The target was the uncharacterized protein AF_2201 from Archaeoglobus fulgidus: MLLNEKDFKNEGVKIAALIMAESARTAPKSKGEDTIEIVYVDGEEMEKIAAKMEEMAEGGDKDFIRDAESVRKSQAILLIGAKGDRTVGVNCQACGFESCSEFKKADRKGENFVGPNCAFRMIDLGIALGSAVKVSAMLGIDTRIMYRIGIAAKKLGMIDADVVMGVPLSALGKSPYFDRAPKK

The starting binder was a nanobody (VHH) of 124 residues: AVQLQASGGGFVQPGGSLRLSCAASGFTFSLYDMGWFRQAPGKEREFVSYIRNIKGDTYYEDSVKGRFTISRDNSKNTVYLQMNSLRAEDTATYYCAAADDAYKKITASTSTYWGQGTQVTVSS

Backbone model:
Amino acid sequence: MLLNEKDFKNEGVKIAALIMAESARTAPKSKGEDTIEIVYVDGEEMEKIAAKMEEMAEGGDKDFIRDAESVRKSQAILLIGAKGDRTVGVNCQACGFESCSEFKKADRKGENFVGPNCAFRMIDLGIALGSAVKVSAMLGIDTRIMYRIGIAAKKLGMIDADVVMGVPLSALGKSPYFDRAPKK
Amino acid sequence: AVQLQASGGGFVQPGGSLRLSCAASGFTFSLYDMGWFRQAPGKEREFVSYIRNIKGDTYYEDSVKGRFTISRDNSKNTVYLQMNSLRAEDTATYYCAAADDAYKKITASTSTYWGQGTQVTVSS
């Protein structure tokens, strides 16, 4: 078997994403309870994310356009989110409620993400994200954690979580996520 | 401007069939979940069927399950409702709707865009 680089470069990014997903899944979680959701996206579905972000930019936040361009330069996206309604149950008040019982009674709402969210579940999400992007660094895969990607993917219904981050992936000659023109 | 143009309604005898169509324009159709609602005279608008933009998952009100089939064709920007085994209680104005956020409840108050509706009359 002989393959040119163009025949396998996207497959290499997909393999990296699968390894990153396992790292996110096995990351430490509060009380060992797993509220992390993980979705892999490429091809036509990734284009839907970029198109949704451009549609959302019409609401006045032009950074959605900038971030949509990052998506279009990517070979894949790993979506990592958490269900923040499942409290740890320790009444720590970090969420601003007097108790977890009061937290659970609150109406859940939000235009972009859904809240309120248990603070420990958001810490779990951060650890899962950190674990995943550490793996990408070790594998030489360029990435950046981008919340606007997460909002768009959630609105499209690609992932069933309350807070979602997008982790676009590329193995290009130059990283597309940090080489941006200054605003204004 | 956003437009949802519903068509295919008409008069039909009980046990008959109709196929409703809803042609969409003014937005990127493939990004939206699509649905059908109906309203009989003197009643509130009620959910009939819903189809996701992702995976094409479908949902039906219990009274129409097995008789109605929702489908979509993204190349034609169109959603369809195939209605079989029609009954007198299916008589209503049928409205198509487009939802721009999959995590909002699919109800009349949460849909982003509405069509003008098409009349379905099932006479016994």

The site on the target combined helical residues (E45, K48, A51, K52, E55, K154, K155 and L156) with loop residues (E111, G157 and M158). Numbering runs sequentially along each chain and follows no antibody scheme. All structures and binding changes were computed, and none was confirmed by measurement.

## Mutant 1: S111M

With the starting design as the baseline, S111M in CDR3 greatly raised predicted affinity. The starting nanobody could not be placed reliably on the target, whereas the mutant could. Yet M111 made no consistent contact with the target, so direct contacts did not explain the gain. The substitution was carried forward.

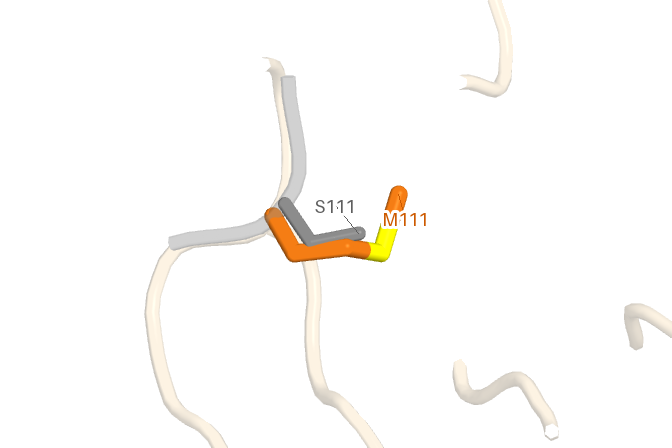
Close-up of S111M, with the old side chain gray and the new one orange; target residues, blue in the close-ups, are too distant to appear here. Here and below, any dashes link polar atoms that lie close in one sampled model; a bond that most other predictions lack is treated as absent in the text.

## Mutant 2: Y103Q

The computed verdict on Y103Q in CDR3 was improved binding. The tyrosine had rested against target V114, K154, D160 and A161 and hydrogen-bonded to D162. Glutamine stayed against target K154 and formed hydrogen bonds with it and with the backbone of N112. A slimmer polar side chain apparently suited this spot better than an aromatic ring. S111M+Y103Q became the best design so far.

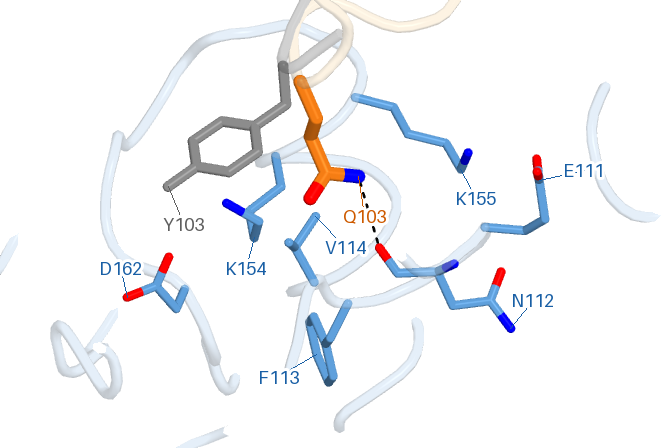
Y103Q among target residues including N112, V114, K154 and D162.

## Mutant 3: I54W

As for I54W in CDR2, the nanobody was predicted to end up binding worse. Isoleucine had lain across target L156, G157 and M158. Of these, tryptophan kept only M158. It added a hydrogen bond to target E45, and the backbone of binder N53 gained one to target K48, but these probably did not repay the lost nonpolar fit. I54 stayed.

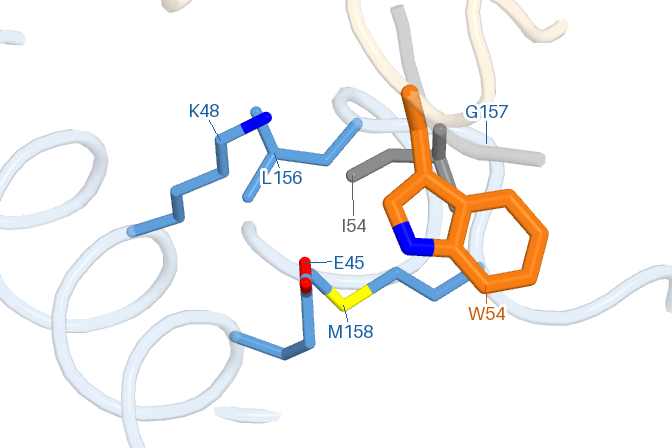
I54W with target E45, K48, L156, G157 and M158.

## Mutant 4: K104R

The expected effect of K104R in CDR3 was that binding became neither stronger nor weaker. Lysine had only grazed target E111, and arginine found no lasting partner. Binder I54 also lost touch with target G157. Exchanging one positive residue for another at a loosely engaged position seemed to matter little, and K104 was retained.

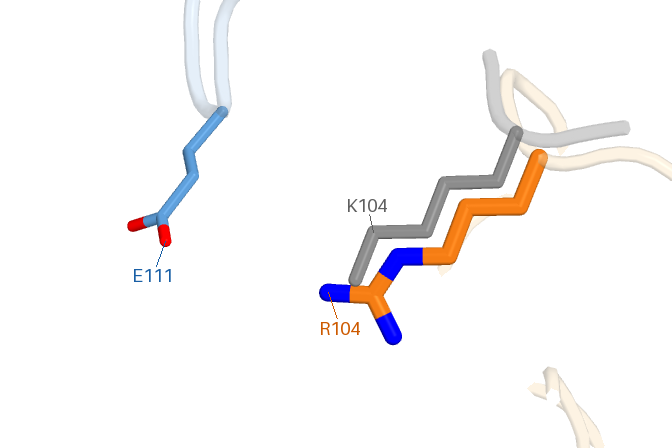
K104R beside target E111.

## Mutant 5: D101M

When modelled, D101M in CDR3 fell far short of the best design so far. Aspartate had sat against target K155 and formed a salt bridge with it, while neutral methionine merely brushed K155 and E111. Binder Q103 also lost its hold on target K154, and binder I54 left target G157.

Binder N53 gained hydrogen bonds to target K48 and L156, and binder K104 a salt bridge to target D160, without rescuing the mutant. The original charge pair may have held the neighbouring part of CDR3 in place. D101 was kept.

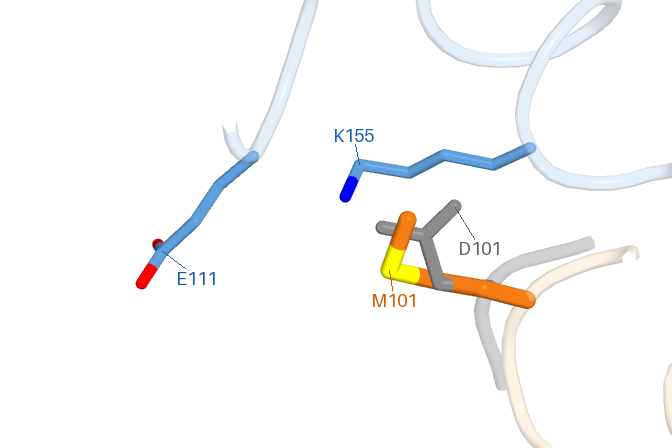
D101M with target E111 and K155.

## Mutant 6: N53Q

Relative to the best design so far, N53Q in CDR2 left predicted affinity about at baseline. Asparagine had scarcely reached target K48. The longer glutamine hydrogen-bonded to it and to the backbone of target L156, but binder I54 lost its contact with L156. Gain and loss may have cancelled, and exposed hydrogen bonds often add little because they replace bonds to water. The substitution was not adopted.

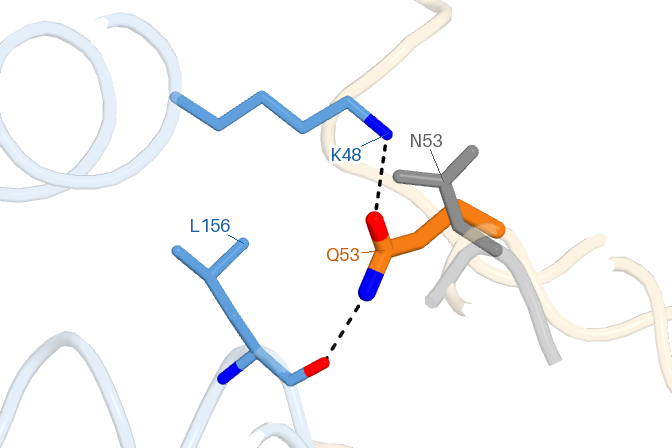
N53Q with target K48 and L156.

## Mutant 7: Y32K

For Y32K in CDR1, the predicted verdict was reduced binding. Tyrosine had both leaned on target E55 and hydrogen-bonded to it. Lysine made a salt bridge with E55 but brought its positive charge near target K52. Binder D100 also came near the like-charged target E55, while binder I54 and D101 lost packing against target G157 and K155, respectively. A neutral hydrogen-bonding ring probably suited this patch of mixed charges better, and Y32 remained.

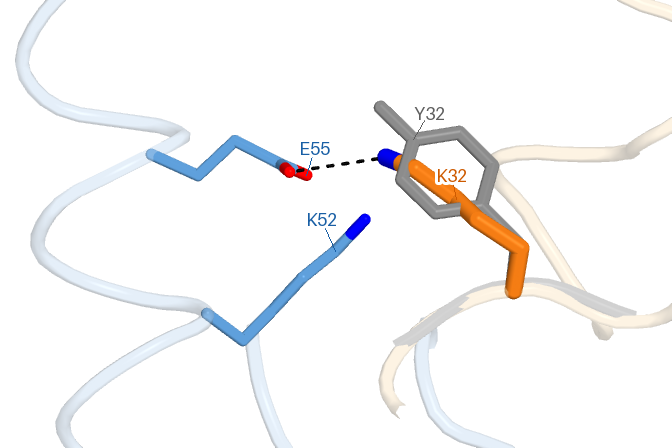
Y32K with target K52 and E55.

## Mutant 8: Q103E

With Q103E in CDR3, the nanobody ended up binding worse in the prediction. Glutamate formed a salt bridge with target K154 but gave up glutamine's hydrogen bond to the target N112 backbone. Binder D100 and D101 now lay near target E55 and E111, respectively, and binder I54 slipped off target G157. Another negative charge on an already acidic loop plausibly cost more than the salt bridge returned. The mutant was set aside.

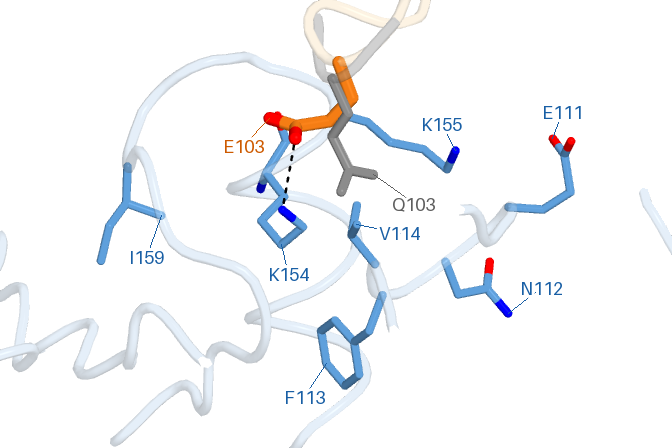
Q103E among target residues including E111, N112, K154 and K155.

## Mutant 9: A102Y

The predicted effect of A102Y in CDR3 was weaker binding. The backbone-to-backbone hydrogen bond with target K155 survived, and the new ring reached target G157. Around it, binder Y32 lost its packing against target E55, binder I54 its contact with target G157, and binder Q103 its hydrogen bond to target K154.

New contacts from binder L31, N53 and D101 to target E55, K48 and K52, respectively, did not compensate. The bulky ring seemed to have shifted the surrounding interface, and alanine was retained.

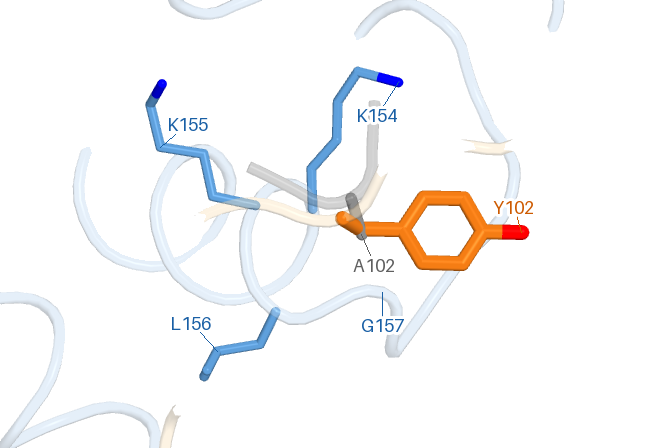
A102Y with target K154, K155, L156 and G157.

## Mutant 10: Q103S

In the computed comparison, Q103S in CDR3 slightly outperformed the best design so far. Serine remained against target K154 but lacked glutamine's hydrogen bonds to target N112 and K154. The contacts therefore did not account for the small gain, although a short neutral side chain may have been easier to accommodate. S111M+Y103S, relative to the start, became the best design so far.

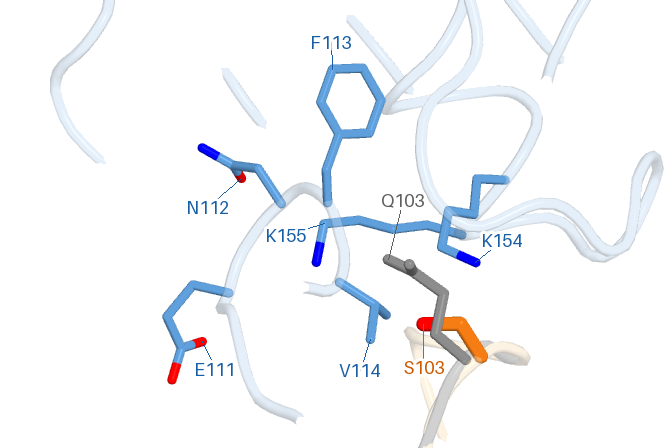
Q103S among target residues including N112, V114 and K154.

## Mutant 11: D101Y

Against this new baseline, D101Y in CDR3 sharply lowered predicted affinity. Tyrosine still lay against target K155 but could not reproduce aspartate's salt bridge. Binder I54 and S103 lost contact with target L156 and K154, respectively, while binder N53 and K104 picked up target K48 and D160. Touching K155 without pairing with its charge appeared insufficient, and D101 stayed.

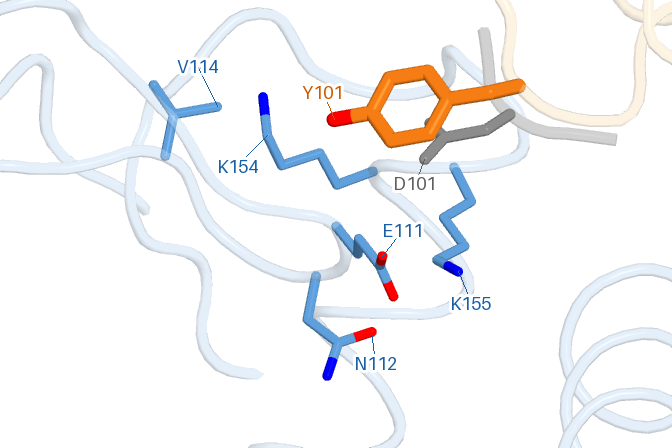
D101Y with target E111, N112, V114, K154 and K155.

## Mutant 12: I54P

The modelled verdict on I54P in CDR2 was greatly reduced binding. Isoleucine had fitted against target L156 and M158, whereas proline only skimmed these residues and target E45 and K48. Proline has less reach and restricts the backbone, either of which could have loosened the fit. Together with I54W, this suggested that side-chain shape mattered here as well as nonpolar character. The substitution was discarded.

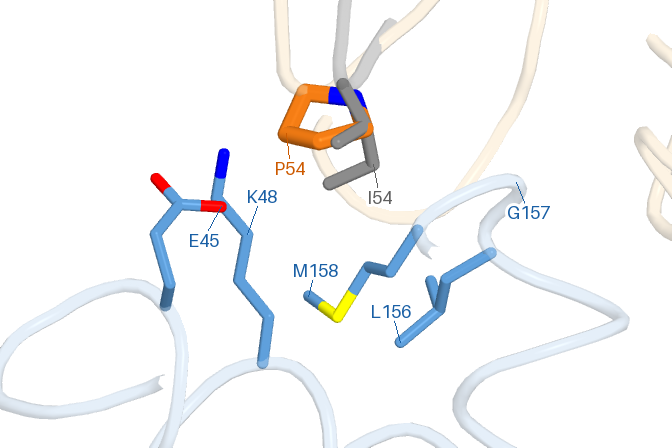
I54P with target E45, K48, L156, G157 and M158.

## Mutant 13: L31W

As for L31W in CDR1, the nanobody was predicted to bind far worse. Leucine had nestled among target K48, A51 and L156, bridging separate helical stretches. With tryptophan, no reliable binding arrangement emerged, so there were no new contacts to interpret. The large ring may not have fitted the space. L31 was kept.

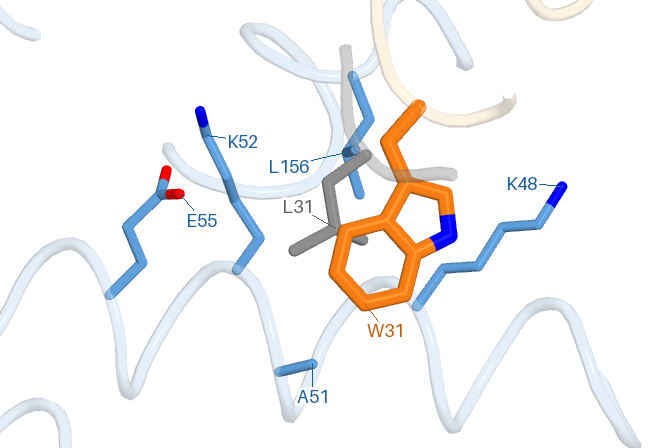
L31W with target K48, A51, K52, E55 and L156.

## Mutant 14: D101M with S103

The expected effect of D101M, now made in the CDR3 carrying S103, was much weaker binding. Methionine lay against target K155 this time, but the salt bridge was again missing. As with D101Y, binder I54 and S103 parted from target L156 and K154, while binder N53 and K104 engaged target K48 and D160. Every replacement tried at position 101 thus pointed to the value of the negative charge, and aspartate remained.

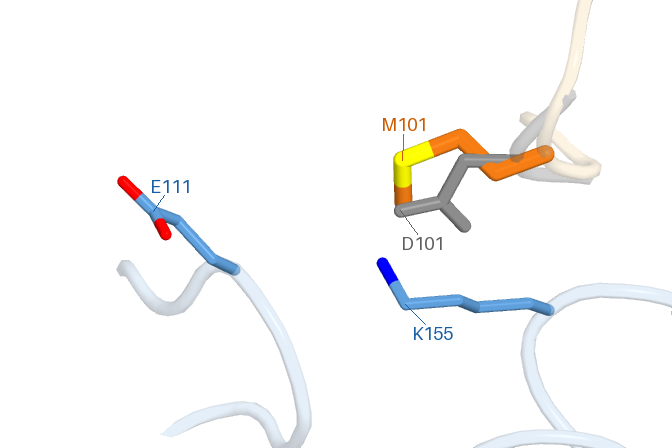
D101M beside target E111 and K155.

## Mutant 15: L31Y

When modelled, L31Y in CDR1 performed far below the best design so far. Leucine's fit against target K48, A51 and L156 gave way to a complex too uncertain to interpret. As with tryptophan, a rigid aromatic ring was probably a poor match for a space that suited a branched aliphatic side chain. The mutant was dropped.

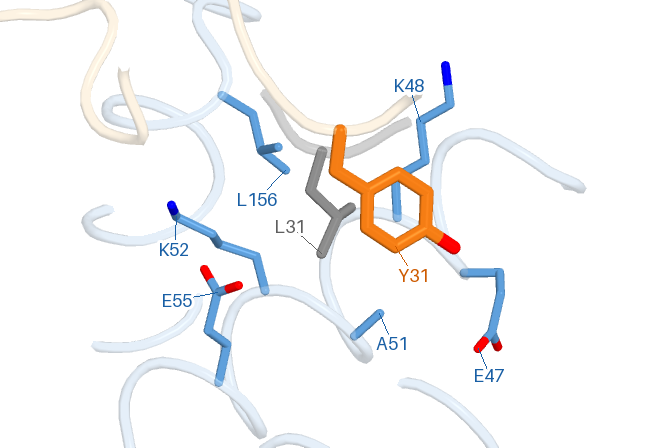
L31Y with target E47, K48, A51, K52, E55 and L156.

## Mutant 16: L31Q

Compared with the best design so far, L31Q in CDR1 greatly lowered predicted affinity. The nanobody again had no dependable placement. Glutamine is close to leucine in size, so bulk alone could not explain the results at this position. The surface formed by target A51, L156 and presumably the hydrocarbon stem of K48 seemed to require both a compact shape and nonpolar character. L31 stayed.

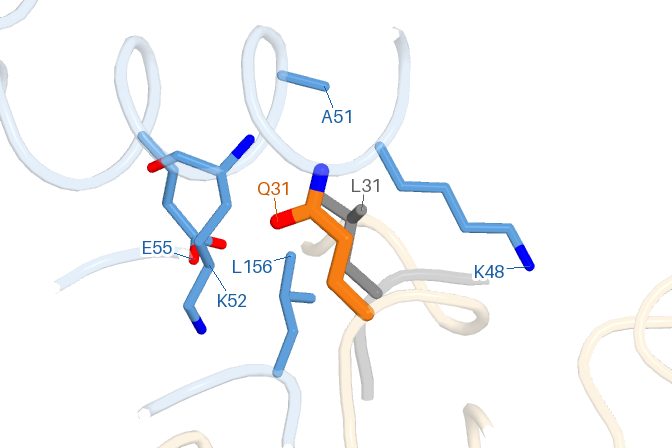
L31Q with target K48, A51, K52, E55 and L156.

## The resulting design and its lessons

The best design overall was S111M+Y103S: AVQLQASGGGFVQPGGSLRLSCAASGFTFSLYDMGWFRQAPGKEREFVSYIRNIKGDTYYEDSVKGRFTISRDNSKNTVYLQMNSLRAEDTATYYCAAADDASKKITASTMTYWGQGTQVTVSS

Its predicted binding was far better than that of the start, although the modelled interface was only moderately confident.

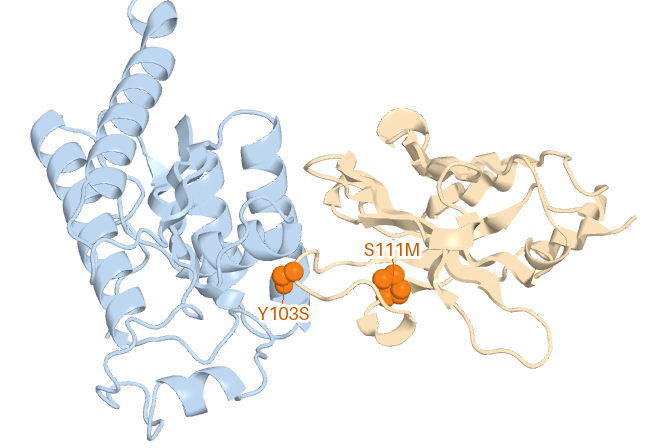
The whole final complex, with the target pale blue, the binder pale orange and the side chains of S111M+Y103S as orange spheres.

The predictions favored a binder with medium-sized aliphatic side chains at the nonpolar contacts: L31 against target K48, A51 and L156, and I54 against target L156 and M158. They also favored a negative charge at binder D101, paired with target K155, and the neutral hydrogen-bonding ring of binder Y32 at target E55.

The rest of the interface came from CDR3. The backbones of binder D100 and A102 hydrogen-bonded to target K52 and K155, respectively, and binder K104 formed a salt bridge with target E111 in the final model. Small uncharged side chains did best at binder positions 102 and 103, and methionine was strongly preferred to serine at 111 for reasons the contacts did not reveal.

On these predictions, the binder changes to avoid were aromatic or polar residues at 31, tryptophan or proline at 54, loss of the charge at 101 and bulk at 102. Lysine at 32 and glutamate at 103 were also disfavored, probably because each new salt bridge came with like charges meeting nearby.